Designing a nanobody against a HigB family toxin

This site poses a mixed chemical problem: greasy and aromatic side chains lie among charged and polar ones, across helices, strands and loops. A binder has to cover the former while leaving the latter with suitable partners. The target is a type II toxin-antitoxin system HigB family toxin from Alphaproteobacteria. All structures here are computer models, and the effects on binding are predicted from them rather than measured.

Target sequence: MRVIARNVLLTYARVHAETAIPLERWYRLVRAANWTSMDDIRRAAPKSKVLNRDRIRFEVAGGDYRLIAAFDFRRQIAFVKFIGTHAEYDAIDALTVARF

Starting nanobody: QVQLQESGGGLVAAGGSLRLSCAASGNASSIFETGWYRQAPGKERELVASIIADGSTGYADSVKGRFTISRDNAKNTVYLAMASLKPEDTAVYYCAAATGAIAGRFITNERFYKYWGQGTQVTVSS

Numbering is sequential along each chain, with no antibody scheme. Each variant makes one replacement in the nanobody and is compared with the reference, the best design so far.

1. What does G104->P do in CDR3? Prediction: it scores far below the starting design, which remains the reference. Glycine only grazes target F100, and with proline the model finds no reliable binding arrangement. Proline may forbid a backbone shape the loop needs.

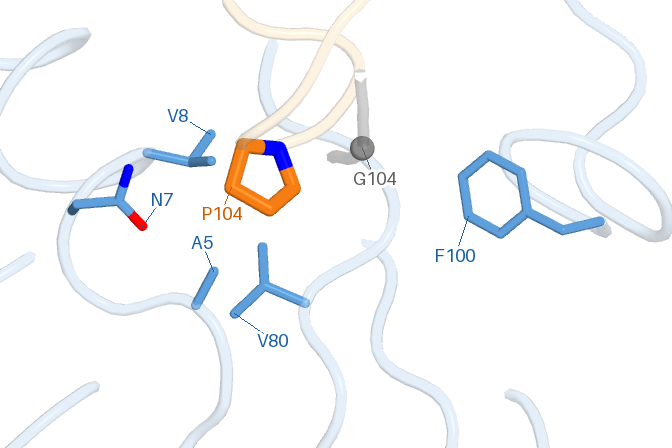
G104->P laid onto the reference's pose near target V8, V80 and F100, with the old side chain gray, the new one orange and target residues blue. Each close-up shows one of several predicted models, with close polar atoms joined by dashes; some don't hold up in repeat predictions, and the text doesn't count them.

2. How does G100->A, also in CDR3, fare? Prediction: affinity rises, and this variant becomes the reference. Glycine's backbone hydrogen bond to target E88 gives way to packing against F82 and E88. The added methyl group probably fills a small space beside the aromatic ring.

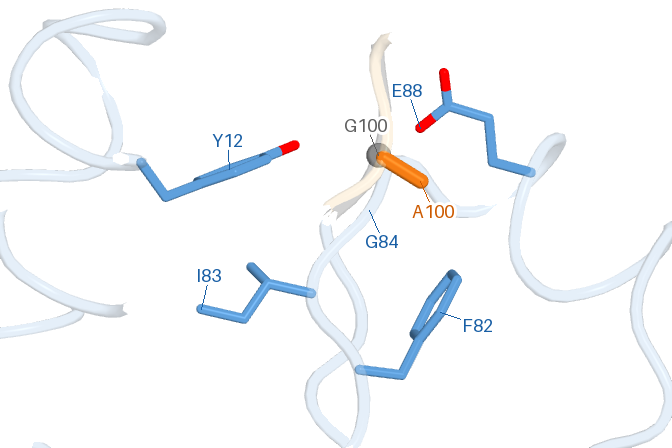
G100->A with target Y12, F82 and E88.

3. What follows from S30->R in CDR1? Prediction: the variant ranks higher and is carried forward. Serine merely brushes target V15 and H16. Arginine lies against H16, hydrogen-bonds to it through both backbone and side chain, and adds a hydrogen bond to Y65 and a salt bridge to E18. Its reach and positive charge appear to suit this polar patch.

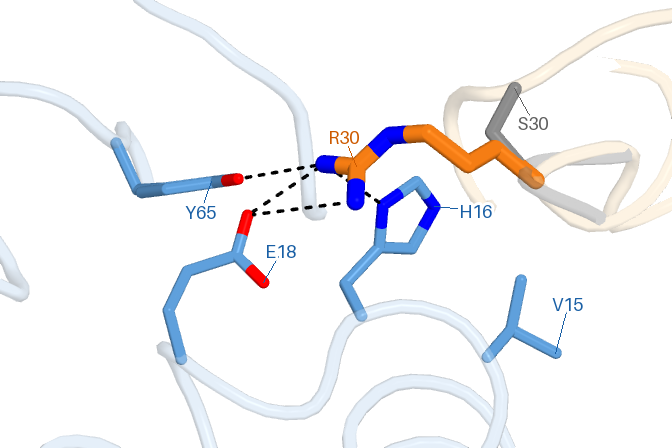
S30->R with target V15, H16, E18 and Y65.

4. And R30->T at the same position? Prediction: it underperforms in silico, so arginine stays. Threonine keeps the packing and backbone hydrogen bond with target H16 but loses the side-chain bonds to H16, Y65 and E18. It is uncharged and presumably too short to replace them.

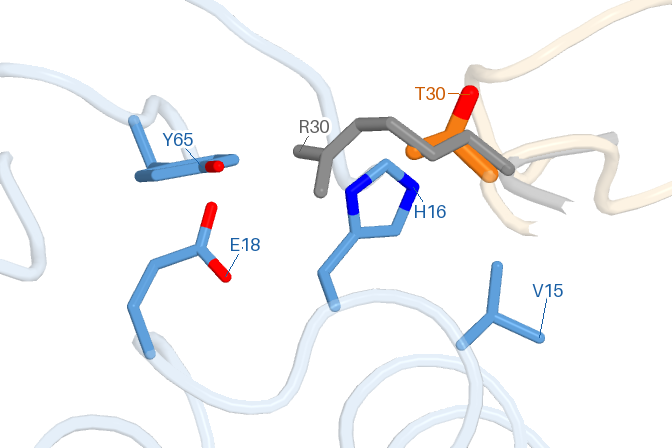
R30->T with target H16, E18 and Y65.

5. What is the effect of A101->I in CDR3? Prediction: affinity falls sharply, and alanine is kept. Alanine rests on target Y12 while its backbone pairs with that of I83. Isoleucine yields no dependable model of the complex, perhaps because its bulk prevents so close an approach to the strand.

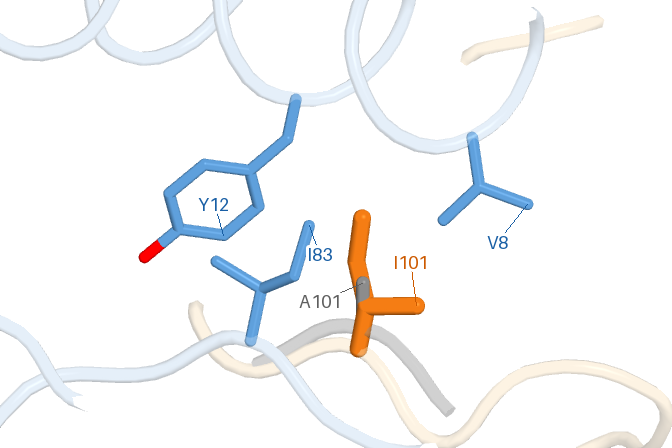
A101->I with target V8, Y12 and I83.

6. How does CDR2 respond to D54->L? Prediction: the variant ranks much lower and is dropped. Aspartate hydrogen-bonds to target N7 and lies against T11. Leucine touches T11 and R14 but cannot form that bond, and nonpolar contact seems a poor substitute here.

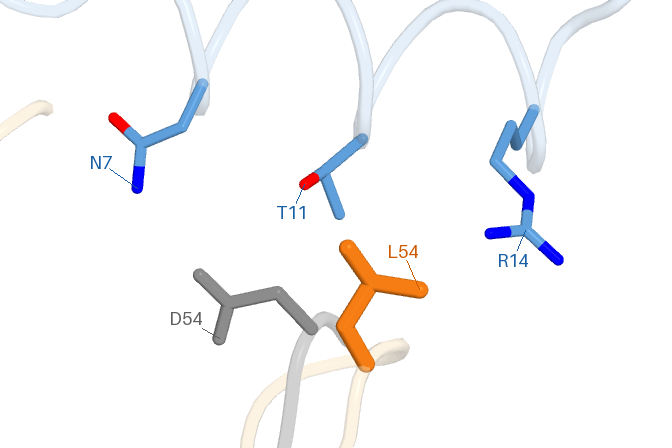
D54->L with target N7, T11 and R14.

7. What comes of I31->V in CDR1? Prediction: affinity is essentially unchanged, and the reference stands. Either side chain only skims target V15, so removing one carbon probably costs little.

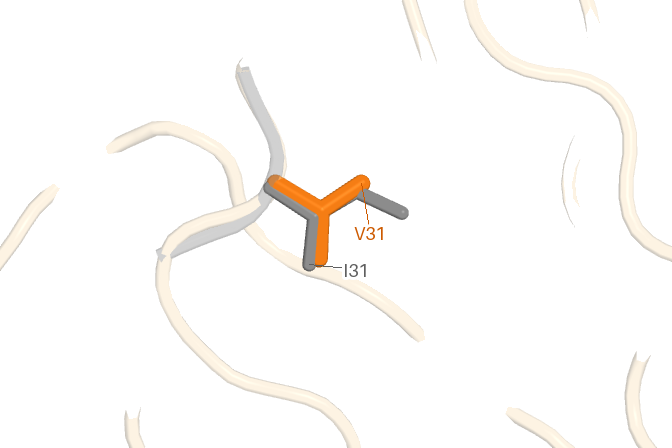
I31->V, with no target residue close enough to be drawn.

8. Where does R30->V place the design? Prediction: it scores far below the reference and is discarded. Valine still packs against target H16, but the position's hydrogen bonds and salt bridge all vanish, including the backbone bond that threonine keeps. Binder D54 also loses contact with target T11, suggesting a wider shift.

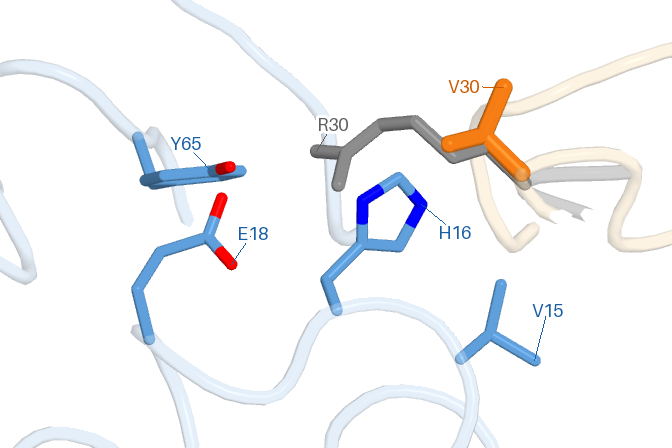
R30->V with target H16, E18 and Y65.

9. What happens with D54->E? Prediction: affinity falls, so aspartate remains. Glutamate preserves the charge and the contact with target T11, yet the hydrogen bond to N7 disappears, as it does with leucine. That bond seems to depend on aspartate's exact length.

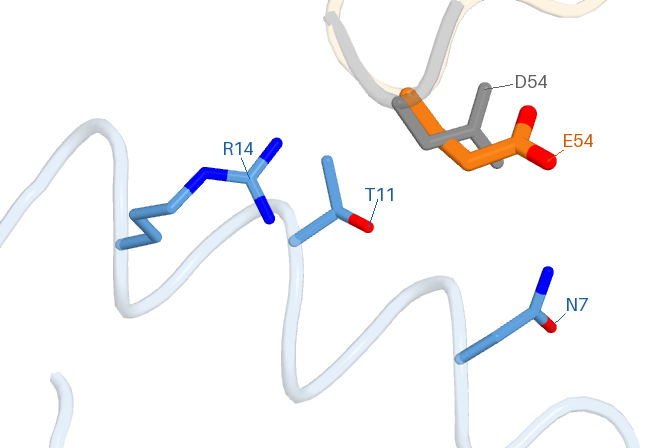
D54->E with target N7, T11 and R14.

10. How does T99->D in CDR3 compare? Prediction: it underperforms by a wide margin in silico and is set aside. The backbone bond to target H16 survives, with some added packing. However, threonine's hydrogen bond to target E88 is exchanged for two negative charges close together, which likely repel.

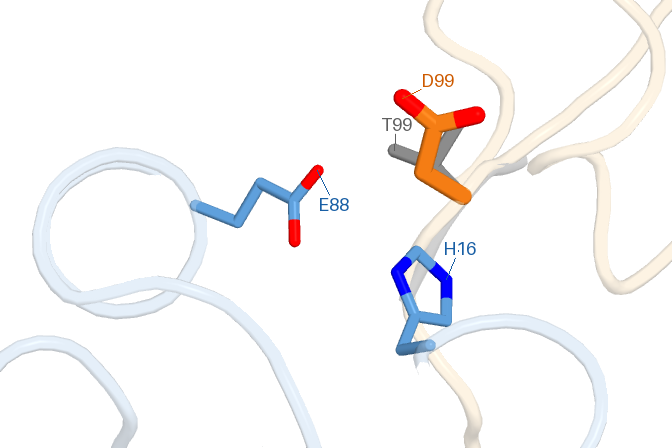
T99->D with target H16 and E88.

11. What about R30->I? Prediction: the variant ranks far lower, and arginine is retained. Like valine, isoleucine offers only packing against target H16. Hydrophobic bulk apparently cannot stand in for the polar network involving H16, E18 and Y65.

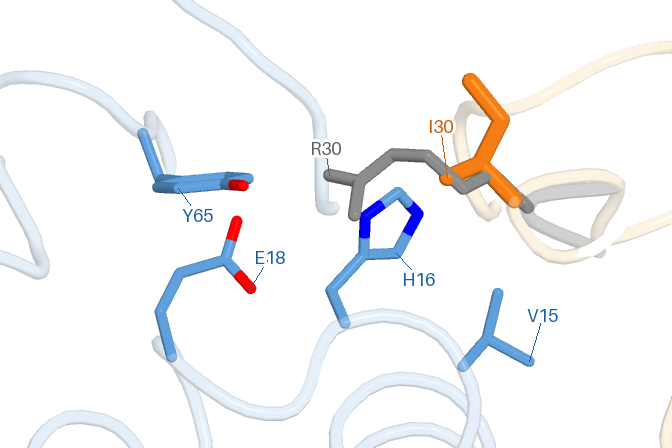
R30->I with target H16, E18 and Y65.

12. What does I102->Y change in CDR3? Prediction: it scores level with the reference, which keeps isoleucine. Isoleucine lies against target V97 and F100, whereas tyrosine meets F82 and I92. One set of hydrophobic contacts appears to be traded for another of similar worth.

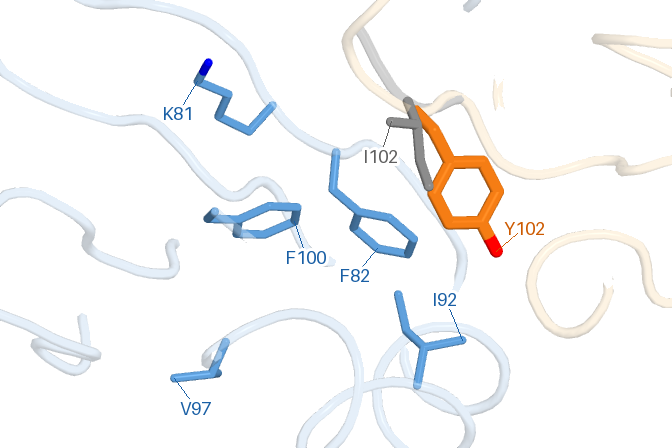
I102->Y with target F82, I92, V97 and F100.

13. How does A53->V in CDR2 turn out? Prediction: the ranking hardly moves, and alanine stays. Alanine makes glancing contact with target T11 and V15, while valine sits more firmly on V15. The larger group seems to fit, but without a clear benefit.

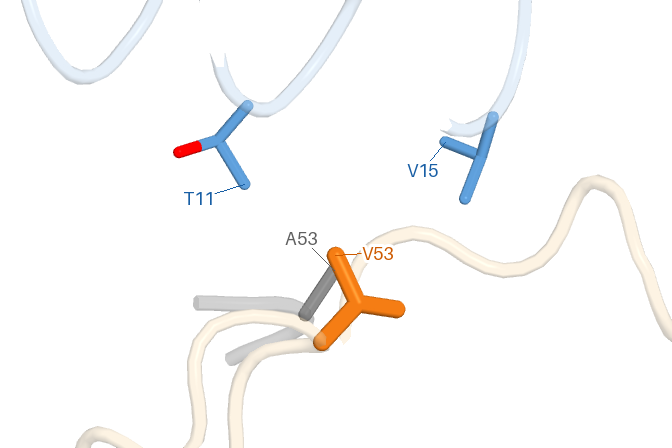
A53->V with target T11 and V15.

14. What results from A100->E? Prediction: affinity drops steeply, and the replacement is not kept. Alanine nestles against target F82 and E88, but with glutamate the model gives no trustworthy placement. A long, negative side chain may both crowd this space and repel E88.

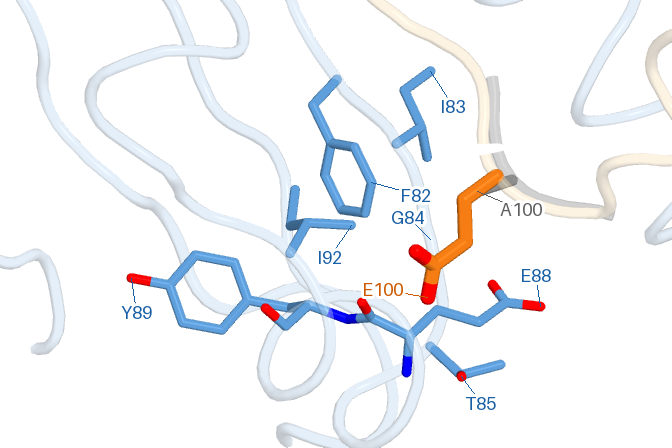
A100->E laid onto the reference's pose, with target F82, E88 and Y89.

15. How does F112->Y in CDR3 perform? Prediction: it outperforms the reference in silico and takes its place. Neither ring makes lasting contact with the target, so the contacts do not explain the gain.

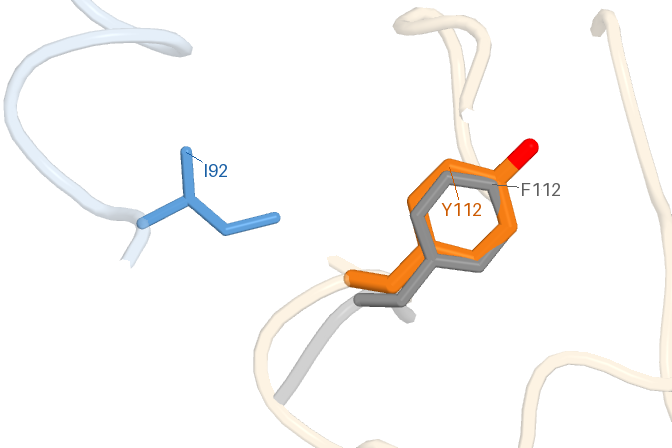
F112->Y with target I92.

16. What does G104->I do? Prediction: it scores well below the reference, a large loss, so glycine stays. Isoleucine packs against target A98 and F100, where glycine scarcely reaches F100. More contact therefore need not help. Together with the proline variant, this suggests that the loop relies on glycine's flexibility or small size.

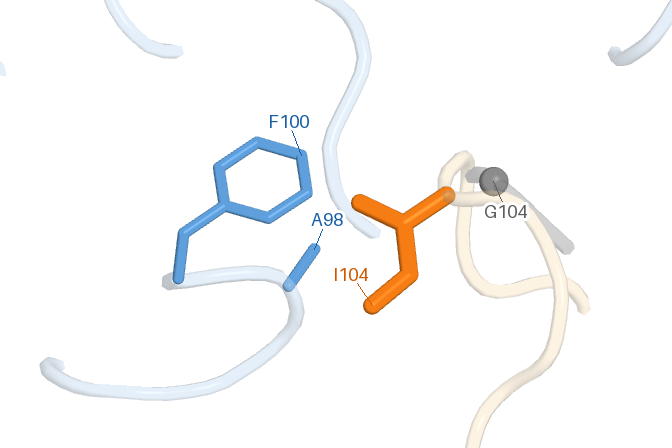
G104->I with target A98 and F100.

The best design overall is variant 15, which carries S30->R, G100->A and F112->Y. It has a confidently modelled interface, and its predicted affinity is far above that of the starting nanobody.

Final nanobody: QVQLQESGGGLVAAGGSLRLSCAASGNASRIFETGWYRQAPGKERELVASIIADGSTGYADSVKGRFTISRDNAKNTVYLAMASLKPEDTAVYYCAAATAAIAGRFITNERYYKYWGQGTQVTVSS

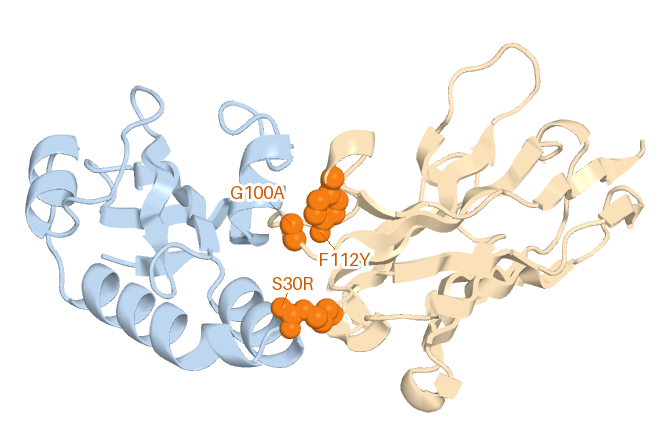
The whole final complex, with the target pale blue, the binder pale orange and side chains that differ from the start as orange spheres.

What does this target want? The predictions favor a CDR3 that fits closely, with the backbones of binder A101 and A103 bonded to target I83 and K81. They prefer small side chains here: alanine at 100 against target F82 and E88, alanine at 101 against Y12, and glycine at 104. Binder position 102 accepts either isoleucine or tyrosine, and tyrosine is preferred at 112 for reasons unknown.

Around this core, the predictions favor well-matched polar groups: arginine at 30 for target H16, E18 and Y65, aspartate at 54 for N7, and threonine at 99 for E88. Binder F32 packs against target T11 and Y12, and binder R111 bonds to the backbone of target A91, though neither is varied here. Binder positions 31 and 53 tolerate valine.

The models argue against acidic side chains near target E88, isoleucine at binder 101 or 104, proline at 104, and replacements that give up the polar bonds at 30 or 54.